The target, a putative transcriptional regulator from Bacillus: MKKSEQILEAIDELTKEKGFPPSVREIGERVGLKSSSTTKGHLDRLRKKGLVDWEEGKPRTLHILYKEKATI

The starting antibody Fv: VH: QVQLQESGPGLVAPSQSLSITCTVSGFDLTKADLNWVRQPPGKGLEWLGMIRNNGKTYYNSALKSRLSISKDNSKSQVFLKMNSLHTDDTARYYCARYIGTQMDYWGQGTTVTVSS VL: DIVLTQSPASLSASVGETVTITCRASGNREFYVAWYQQKQGKSPQLLVYYTTRLDDGVPSRFSGSGSGTQYSLKINSLQPDDFGSYYCQHQYNNLITFGGGTKLEIK

This is the structural model for those sequences.
């Protein structure tokens, strides 16, 4: 499983466990990344692909954009 | 288009078991969760349980001993079984696709009446 | 287990009015909250997810808000099509809870 897919799965799992969005640190810990900057780099790439989004400067606004809501 | 349709027995006697099938189309059951929700006549929504994309199940704690949720990904079907029915189990039963933390598509529901 | 208390249980209002429905979670933590509309004899439909985001096709006169333990659905300028029942919903520890519902009736 690619690291980007592991991160998407972690966001989904952590959000369902906690009832609200995880932090970058919590995601990194779940997927075994030691650096928040490395985790943020993956999240930036996922955002460019349209798979996640967040509000700049606001903590805990990270969420998955579920492309499959419409028929593919 | 995403669609969900419940199919159930209609009328069931007390103490018997209920089986309902949710048939889905327009999405992959390995990429979404699915919830069962019921609504007694004139009452609110009651969550019964969920089957995750990976097959793990979670149940309403009050009903857990009587519930079983399973799925067949290749047939695009999710199954609800409830044992030891009471008249209080009379309700409309829905399946709903769960994405993120919300139920974005619902079936039309199927009415189950538990009566002698 | 988190209790989700929705108020009011019923509400009568006229077309053109603004109404607010509230949902309070037990405990002391933040949640994503979803809101659903159910018209008489129909299935529920998603209105709001992630507390504040409108589902596609939902009119902008609907808005969700809240944080901590208090969440609201506001409907500005009620239309005839808005009458029905409304439910809040949250999730914690992979378990899902609905509020008790609010029946919005025409005055």
């Amino acid at each position: 499983m690619k690291k980007s897919e592991q991160i998407l799965e972690a966001i989904d799992e952590l959000t369902k466990e906690k009832g609200f969005p995880p932090s970058v640190r919590e995601i990194g810990e779940r997927v075994g990344l030691k650096s928040s900057s490395t985790t943020k780099g993956h999240l930036d790439r996922l955002r460019k692909k349209g798979l996640v989004d967040w509000e700049e400067g606001k903590p805990r606004t990270l969420h998955i954009l579920y492309k499959e809501k419409a028929t593919i | 288009q995403v669609q969900l349709q419940e199919s159930g027995p209609g009328l069931v006697a007390p103490s018997q078991s209920l089986s309902i099938t949710c048939t889905v189309s327009g999405f992959d059951l390995t990429k979404a969760d699915l919830n069962w929700v019921r609504q007694p006549p004139g009452k609110g929504l009651e969550w019964l349980g969920m089957i995750r994309n990976n097959g793990k199940t979670y149940y309403n704690s009050a009903l857990k001993s009587r519930l079983s949720i399973s799925k067949d990904n290749s047939k695009s079907q999710v199954f609800l079984k409830m044992n030891s029915l009471h008249t209080d189990d009379t309700a409309r039963y829905y399946c709903a696709r769960y994405i993120g933390t919300q139920m974005d598509y619902w079936g039309q529901g199927t009415t189950v009446t538990v009566s002698s | 287990d988190i209790v989700l208390t929705q108020s009011p249980a019923s509400l009568s209002a006229s077309v053109g009015e603004t109404v607010t429905i509230t949902c309070r979670a037990s405990g002391n933590r933040e949640f994503y909250v979803a809101w659903y509309q159910q018209k008489q004899g129909k299935s529920p439909q998603l209105l709001v997810y992630y507390t504040t985001r409108l589902d596609d096709g939902v009119p902008s006169r609907f808005s969700g808000s809240g944080s901590g333990t208090q969440y609201s659905l506001k409907i500005n300028s009620l239309q005839p099509d808005d009458f029905g029942s409304y439910y809040c919903q949250h999730q914690y520890n992979n378990l899902i809870t609905f509020g008790g519902g609010t029946k919005l009736e025409i005055k």

The site comprised a helix bearing Asp12, Thr15 and Lys16, the following Gly19 to Pro21 loop, and a second loop around His63 and Tyr66. Initially, VH Asp33 paired with Lys16 and VH Arg52 with Asp12, while CDR-L3 hydrogen-bonded to the backbone at the helix end. Binder residues are labelled VH or VL and numbered sequentially along each chain; unlabelled residues are the target's. All structures and binding effects were computed, not measured.

VH R97Q + Y98D + I99V seemed to leave predicted affinity about intact. In CDR-H3, VH Asp98 replaced aromatic packing against Lys16 with a salt bridge, VH Val99 still lay against Tyr66, and VH Gln97 gave up a marginal contact with Glu68. These exchanges may have balanced out, and the starting design was kept.

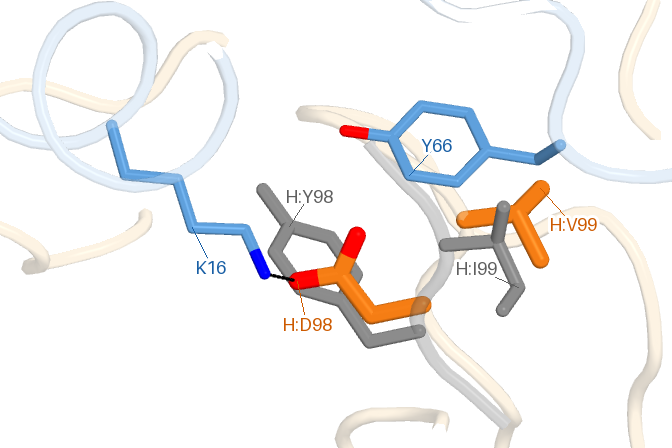
VH I99V and Y98D near Lys16 and Tyr66, with old side chains gray, new ones orange and target residues blue. Throughout, dashed lines are the polar contacts of just the one model drawn; the text counts only contacts that most of the models share.

With VH T101V + VL Y32F + Y92P, predicted binding weakened. VH Val101 gained packing against Lys16, but VL Phe32 in CDR-L1 traded Thr15 for His63 and lost its backbone hydrogen bond to Gly19. VL Pro92 in CDR-L3 only grazed Lys18. The lost bond or proline's backbone constraint could have contributed.

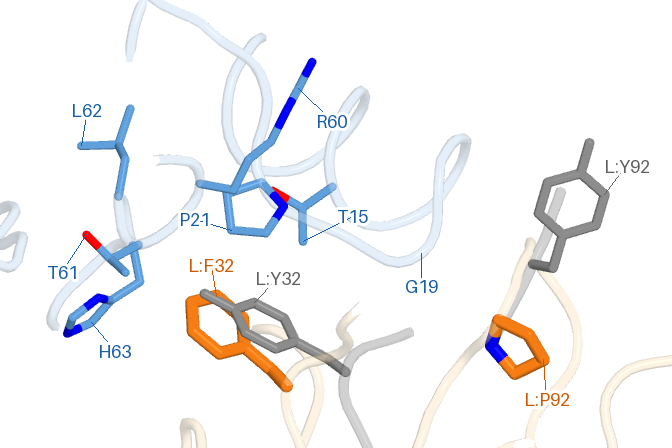
VL Y32F and Y92P, with Thr15, Gly19, Pro21 and His63.

VH D33E + R52H + VL Y92I was predicted to render the binder less potent than the starting design. VH Glu33 in CDR-H1 preserved the Lys16 salt bridge, while VL Ile92 lost most contact with Lys18. In CDR-H2, the shorter, mostly neutral VH His52 no longer paired with Asp12, a plausible cause.

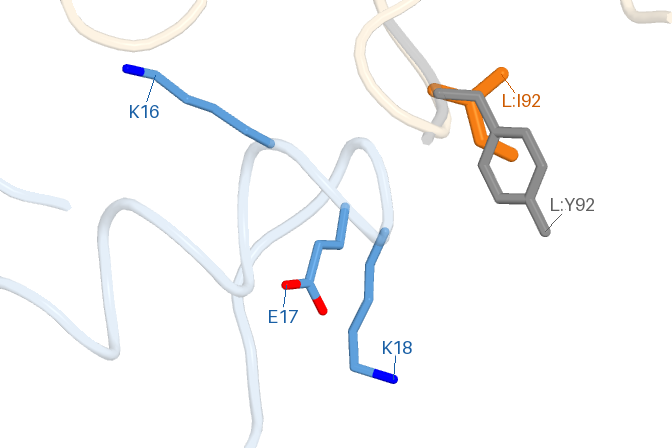
VL Y92I beside Lys16, Glu17 and Lys18.

Binding was modelled for VH N54K + I99F + Q102F, which helped. VH Lys54 gave a previously unengaged CDR-H2 position a salt bridge to Glu9. VH Phe99 reached Leu65 as well as Tyr66, and VH Phe102 made new contact with Tyr66, as did the unedited VH Asp104, which also hydrogen-bonded to it. Charge pairing and aromatic enclosure may both have paid off. This mutant became the best design so far.

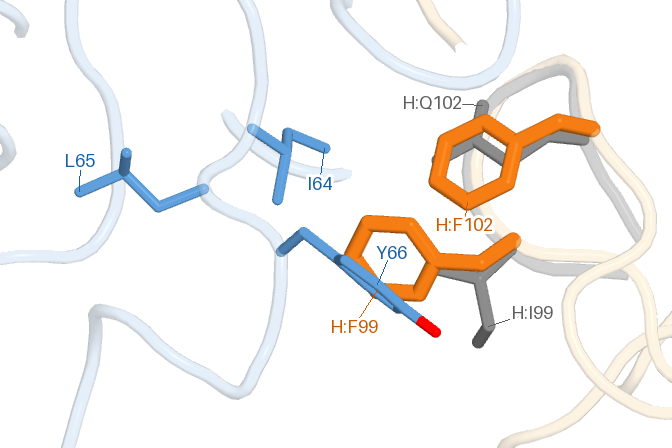
VH I99F and Q102F beside Ile64, Leu65 and Tyr66.

VH R52I + VL Y49W + Y50F seemed to diminish predicted affinity sharply. VH Ile52 had no charge to offer Asp12, and framework residue VL Trp49 moved from Tyr66 to His63. In CDR-L2, VL Phe50 lacked the hydroxyl and lost the hydrogen bond to the Ile64 backbone. The pose shifted, perhaps for want of these polar anchors.

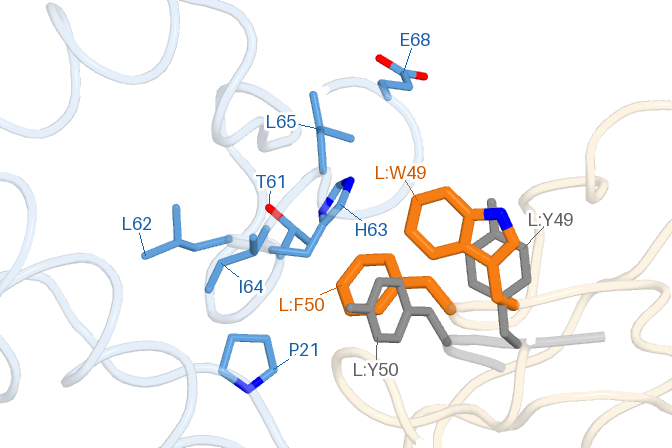
VL Y50F and Y49W, with Pro21, Thr61, His63 and Ile64.

With VL E30Q + D55A + Y92K, computed binding held roughly steady. VL Glu30 and VL Asp55 had made only glancing contacts, so there was little to lose. VL Lys92 gave up packing against Lys18, suggesting that this contact was dispensable. The edits were not retained.

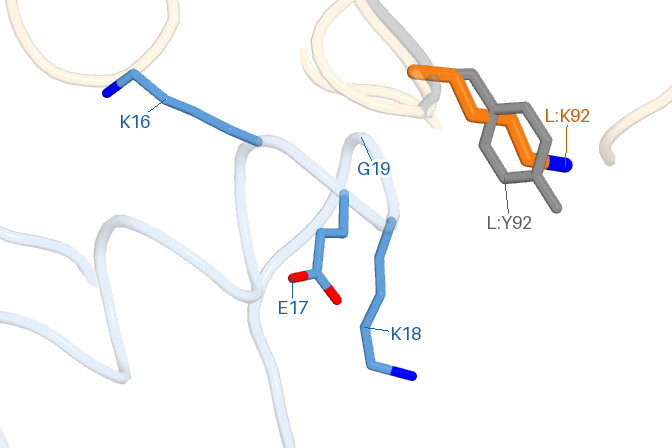
VL Y92K beside the stretch from Lys16 to Gly19.

VH F99Y + VL F31A + Y32F was expected to make the binder less potent than the best design so far. VH Tyr99 kept Tyr66 but lost Leu65, possibly because a hydroxyl suited that nonpolar contact poorly. VL Ala31 loosened from Gly19, although VL Phe32 retained its predecessor's contacts. The binder settled differently, and VH Asp104 left Tyr66 for Lys67.

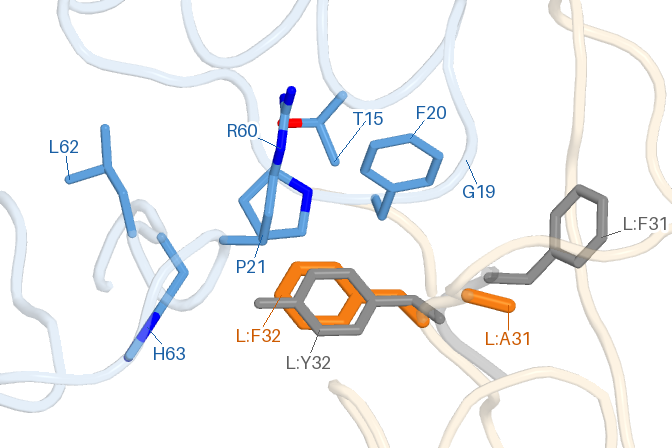
VL Y32F and F31A, with Thr15, Gly19, Phe20, Pro21 and His63.

Binding was computed for VH F102W + VL Y50T + N94T, which hurt it. VH Trp102 still met Tyr66, and VL Thr94 kept its backbone bond to Lys16 without the packing. The small VL Thr50 reached neither His63 nor Ile64, a likely cost alongside the lost contacts of VH Asp104 with Tyr66.

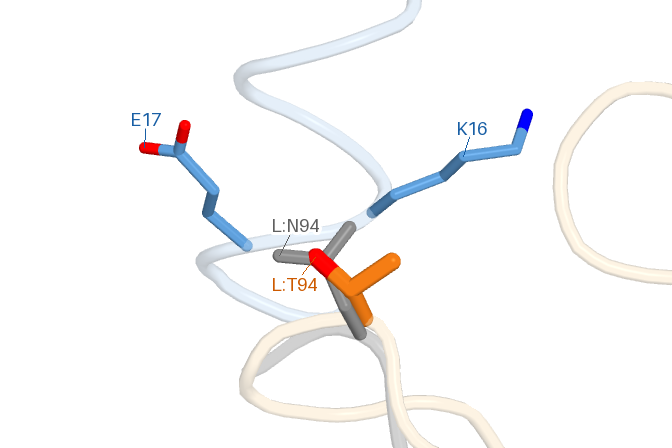
VL N94T beside Lys16 and Glu17.

VH D104E + VL Y32G + D56L appeared to reduce modelled affinity greatly. The longer VH Glu104 touched Tyr66 without hydrogen-bonding to it. VL Gly32 kept the Gly19 backbone bond but had no side chain to cover Thr15 and Pro21. VL Leu56 removed a negative charge near Glu68, apparently too little compensation.

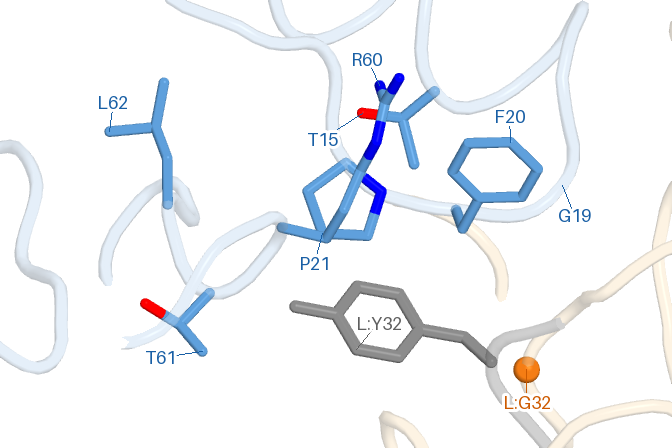
VL Y32G, with Thr15, Gly19, Phe20 and Pro21.

With VL E30S + Y50P + N93Y, predicted binding weakened severely. The mutant could not be placed reliably on the target, so its contacts offered no explanation. Previously, VL Tyr50 had engaged His63 and Ile64, and VL Asn93 the Glu17 backbone.

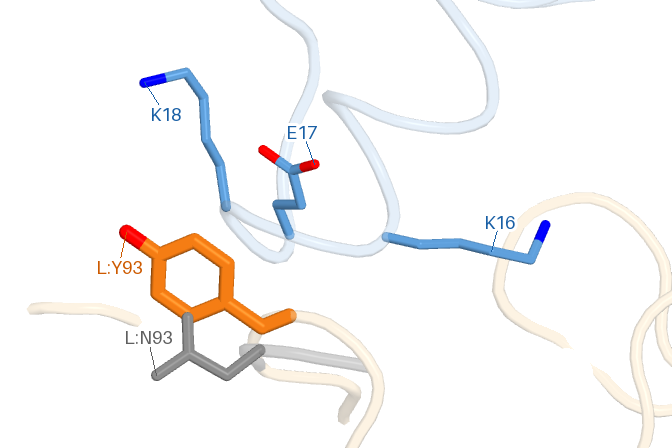
VL N93Y laid onto the earlier design's pose, beside Lys16, Glu17 and Lys18.

VH F102W + VL F31H + N94Q was predicted to leave the binder far less potent than the best design so far. VH Trp102 and VL Gln94 preserved their contacts, while VL His31 only brushed Gly19. Elsewhere, VH Arg52 lost packing against Lys16, VH Phe99 lost Leu65, and VH Asp104 lost its Tyr66 hydrogen bond. The last two losses occurred in both VH Trp102 mutants, hinting at crowding, though the contacts did not fully explain so large a drop.

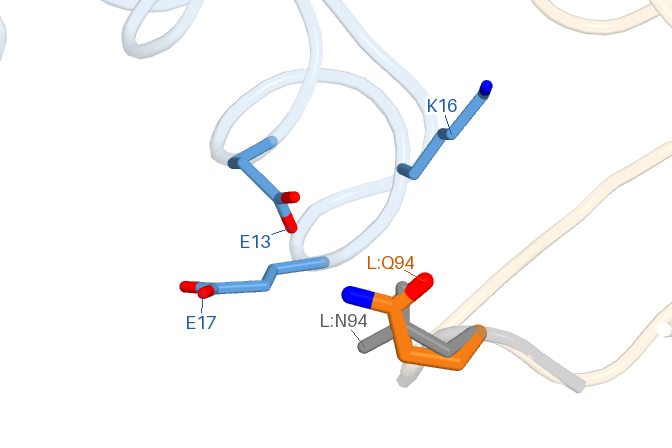
VL N94Q beside Glu13, Lys16 and Glu17.

Binding was modelled for VH K54D + D104Y + VL Y50L, which hurt it badly. No dependable pose emerged. The edits removed the side chains that had bonded to Glu9, Tyr66 and Ile64, respectively, and VH Asp54 might also have repelled Glu9.

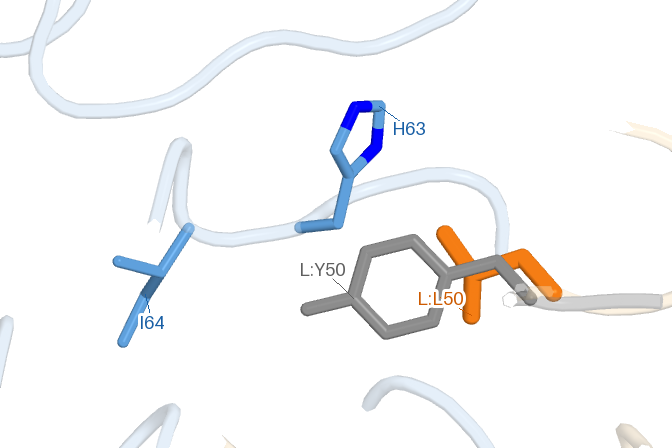
VL Y50L, with His63 and Ile64.

VH G100Q + VL Y32H + Q91E seemed to lower computed affinity steeply. VH Gln100 lay against Asp12 and Ile64, but both it and VL Glu91 lost hydrogen bonds to Lys16. VL His32 retained only Pro21, releasing Thr15 and Gly19. The hold on the helix end had probably loosened.

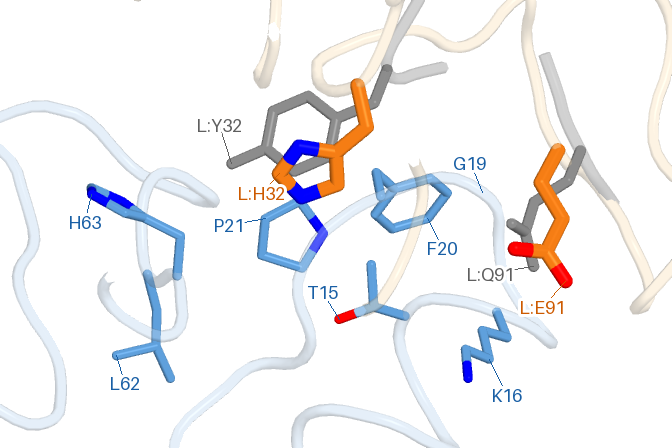
VL Y32H and Q91E, with Thr15, Lys16, Gly19 and Pro21.

With VH F102L + VL Y32W + Q91R, predicted binding fell heavily. The pose was too uncertain to interpret. Judging from the earlier structure, VL Arg91 could have put positive charge against Lys16, while VL Trp32 added bulk near Pro21 and VH Leu102 removed a ring beside Tyr66.

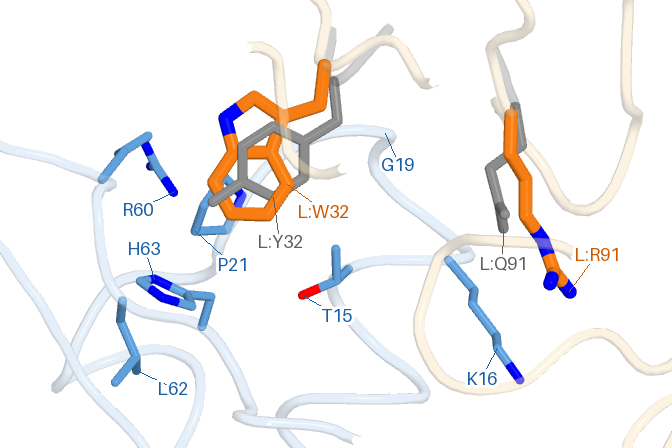
VL Y32W and Q91R, with Thr15, Lys16, Gly19 and Pro21.

VH T101G + VL Y49S + D55E was expected to render the binder much less potent than the best design so far. VL Ser49 lost the ring that had rested against Tyr66, and VL Glu55 found no lasting partner. VH Gly101 may have made CDR-H3 more flexible: the neighbouring VH Gly100 switched its backbone bond from Lys16 to Asp12, and VH Phe99 lost Leu65.

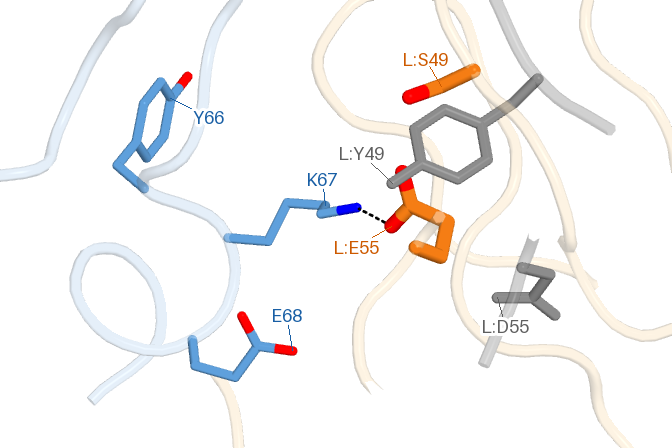
VL D55E and Y49S near Tyr66, Lys67 and Glu68.

Binding was computed for VH G100N + VL F31G + Q91M, which helped. VH Asn100 kept the Lys16 backbone bond while adding a hydrogen bond to Asp12 and packing against Thr15, so its short amide may have fitted where glutamine had not. VL Met91 stayed against Lys16 without the former hydrogen bond, and VL Gly31 only skimmed Gly19. VL Asp55 also gained a salt bridge to Lys67. All three edits were carried forward.

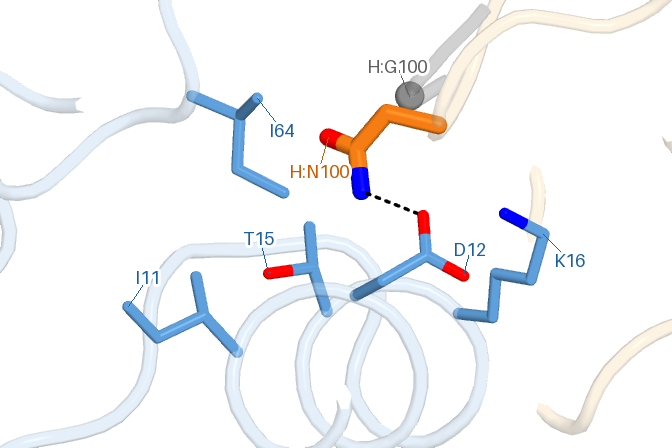
VH G100N among Ile11, Asp12, Thr15, Lys16 and Ile64.

VH Y98Q + VL E30N + Y32E seemed to enhance predicted affinity. VL Glu32 retained Gly19 and Pro21 and hydrogen-bonded to His63, which VL Arg53 released. Packing against Thr15 passed to VH Thr101. VH Gln98 largely withdrew from Lys16, and VL Asn30 remained peripheral. No other replacement of VL Tyr32 had shown the His63 bond, making it a plausible but unisolated cause. This mutant became the best design so far.

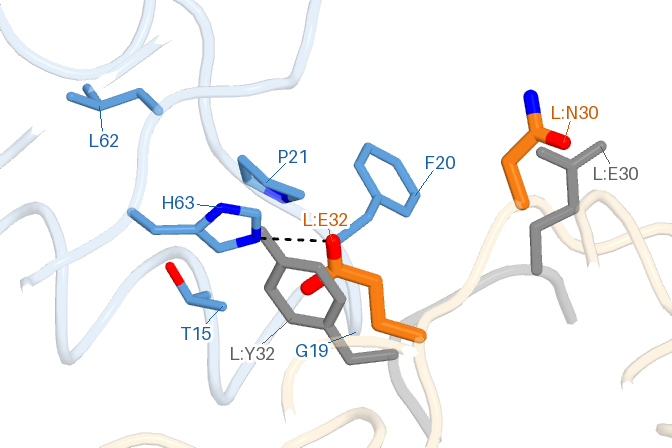
VL Y32E and E30N, with Gly19, Phe20, Pro21 and His63.

With VL Y50S + H90N + N94Y, modelled binding weakened greatly. VL Tyr94 added packing against Lys16 and Glu17, but VL Ser50 lost His63 and Ile64, and VL Asn90 lost Gly19. The binder moved and the bond from VH Asn100 to Asp12 broke, losses that apparently outweighed the new packing.

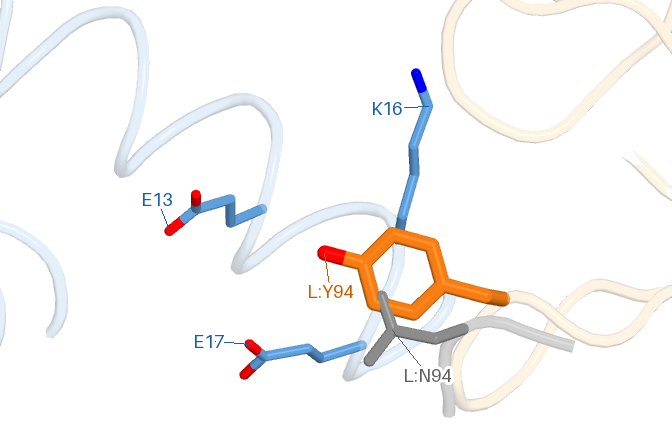
VL N94Y beside Glu13, Lys16 and Glu17.

The best design overall carried VH N54K + Y98Q + I99F + G100N + Q102F and VL E30N + F31G + Y32E + Q91M. It was predicted to bind far better than the start, with a confidently modelled interface.

Its sequence: VH: QVQLQESGPGLVAPSQSLSITCTVSGFDLTKADLNWVRQPPGKGLEWLGMIRNKGKTYYNSALKSRLSISKDNSKSQVFLKMNSLHTDDTARYYCARQFNTFMDYWGQGTTVTVSS VL: DIVLTQSPASLSASVGETVTITCRASGNRNGEVAWYQQKQGKSPQLLVYYTTRLDDGVPSRFSGSGSGTQYSLKINSLQPDDFGSYYCQHMYNNLITFGGGTKLEIK

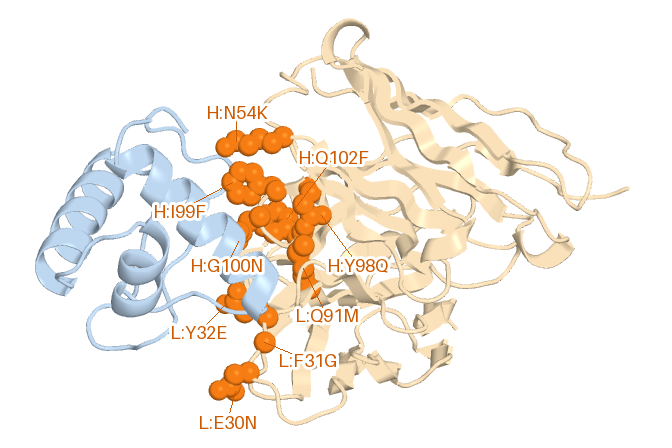
The final complex, with the target pale blue, the binder pale orange and side chains differing from the start as orange spheres.

Because edits always came in groups, preferences at single positions remained inferences. Along the helix, the predictions favored complementary charges: VH Lys54 for Glu9, VH Arg52 for Asp12 and VH Asp33 for Lys16. They also favored a short amide in VH Asn100, an uncharged VL Met91 against Lys16, and backbone bonds from VL Asn93 and VL Asn94. Around Tyr66, they favored the rings of VH Phe99, VH Phe102 and VL Tyr49, with the short carboxylate of VH Asp104. His63 was best served by hydrogen bonding from VL Glu32 and packing from VL Tyr50, which also bonded to the Ile64 backbone.

The predictions argued against replacing VL Tyr50, VL Tyr49, VL Asn94, VH Arg52 or VH Asp104, since every such mutant fared worse. The same held for charge at VL position 91, and for tryptophan or leucine at VH position 102. Aromatic rings appeared dispensable at VH position 98 and VL positions 31 and 92, and most useful where they met the target's His63 to Tyr66 loop.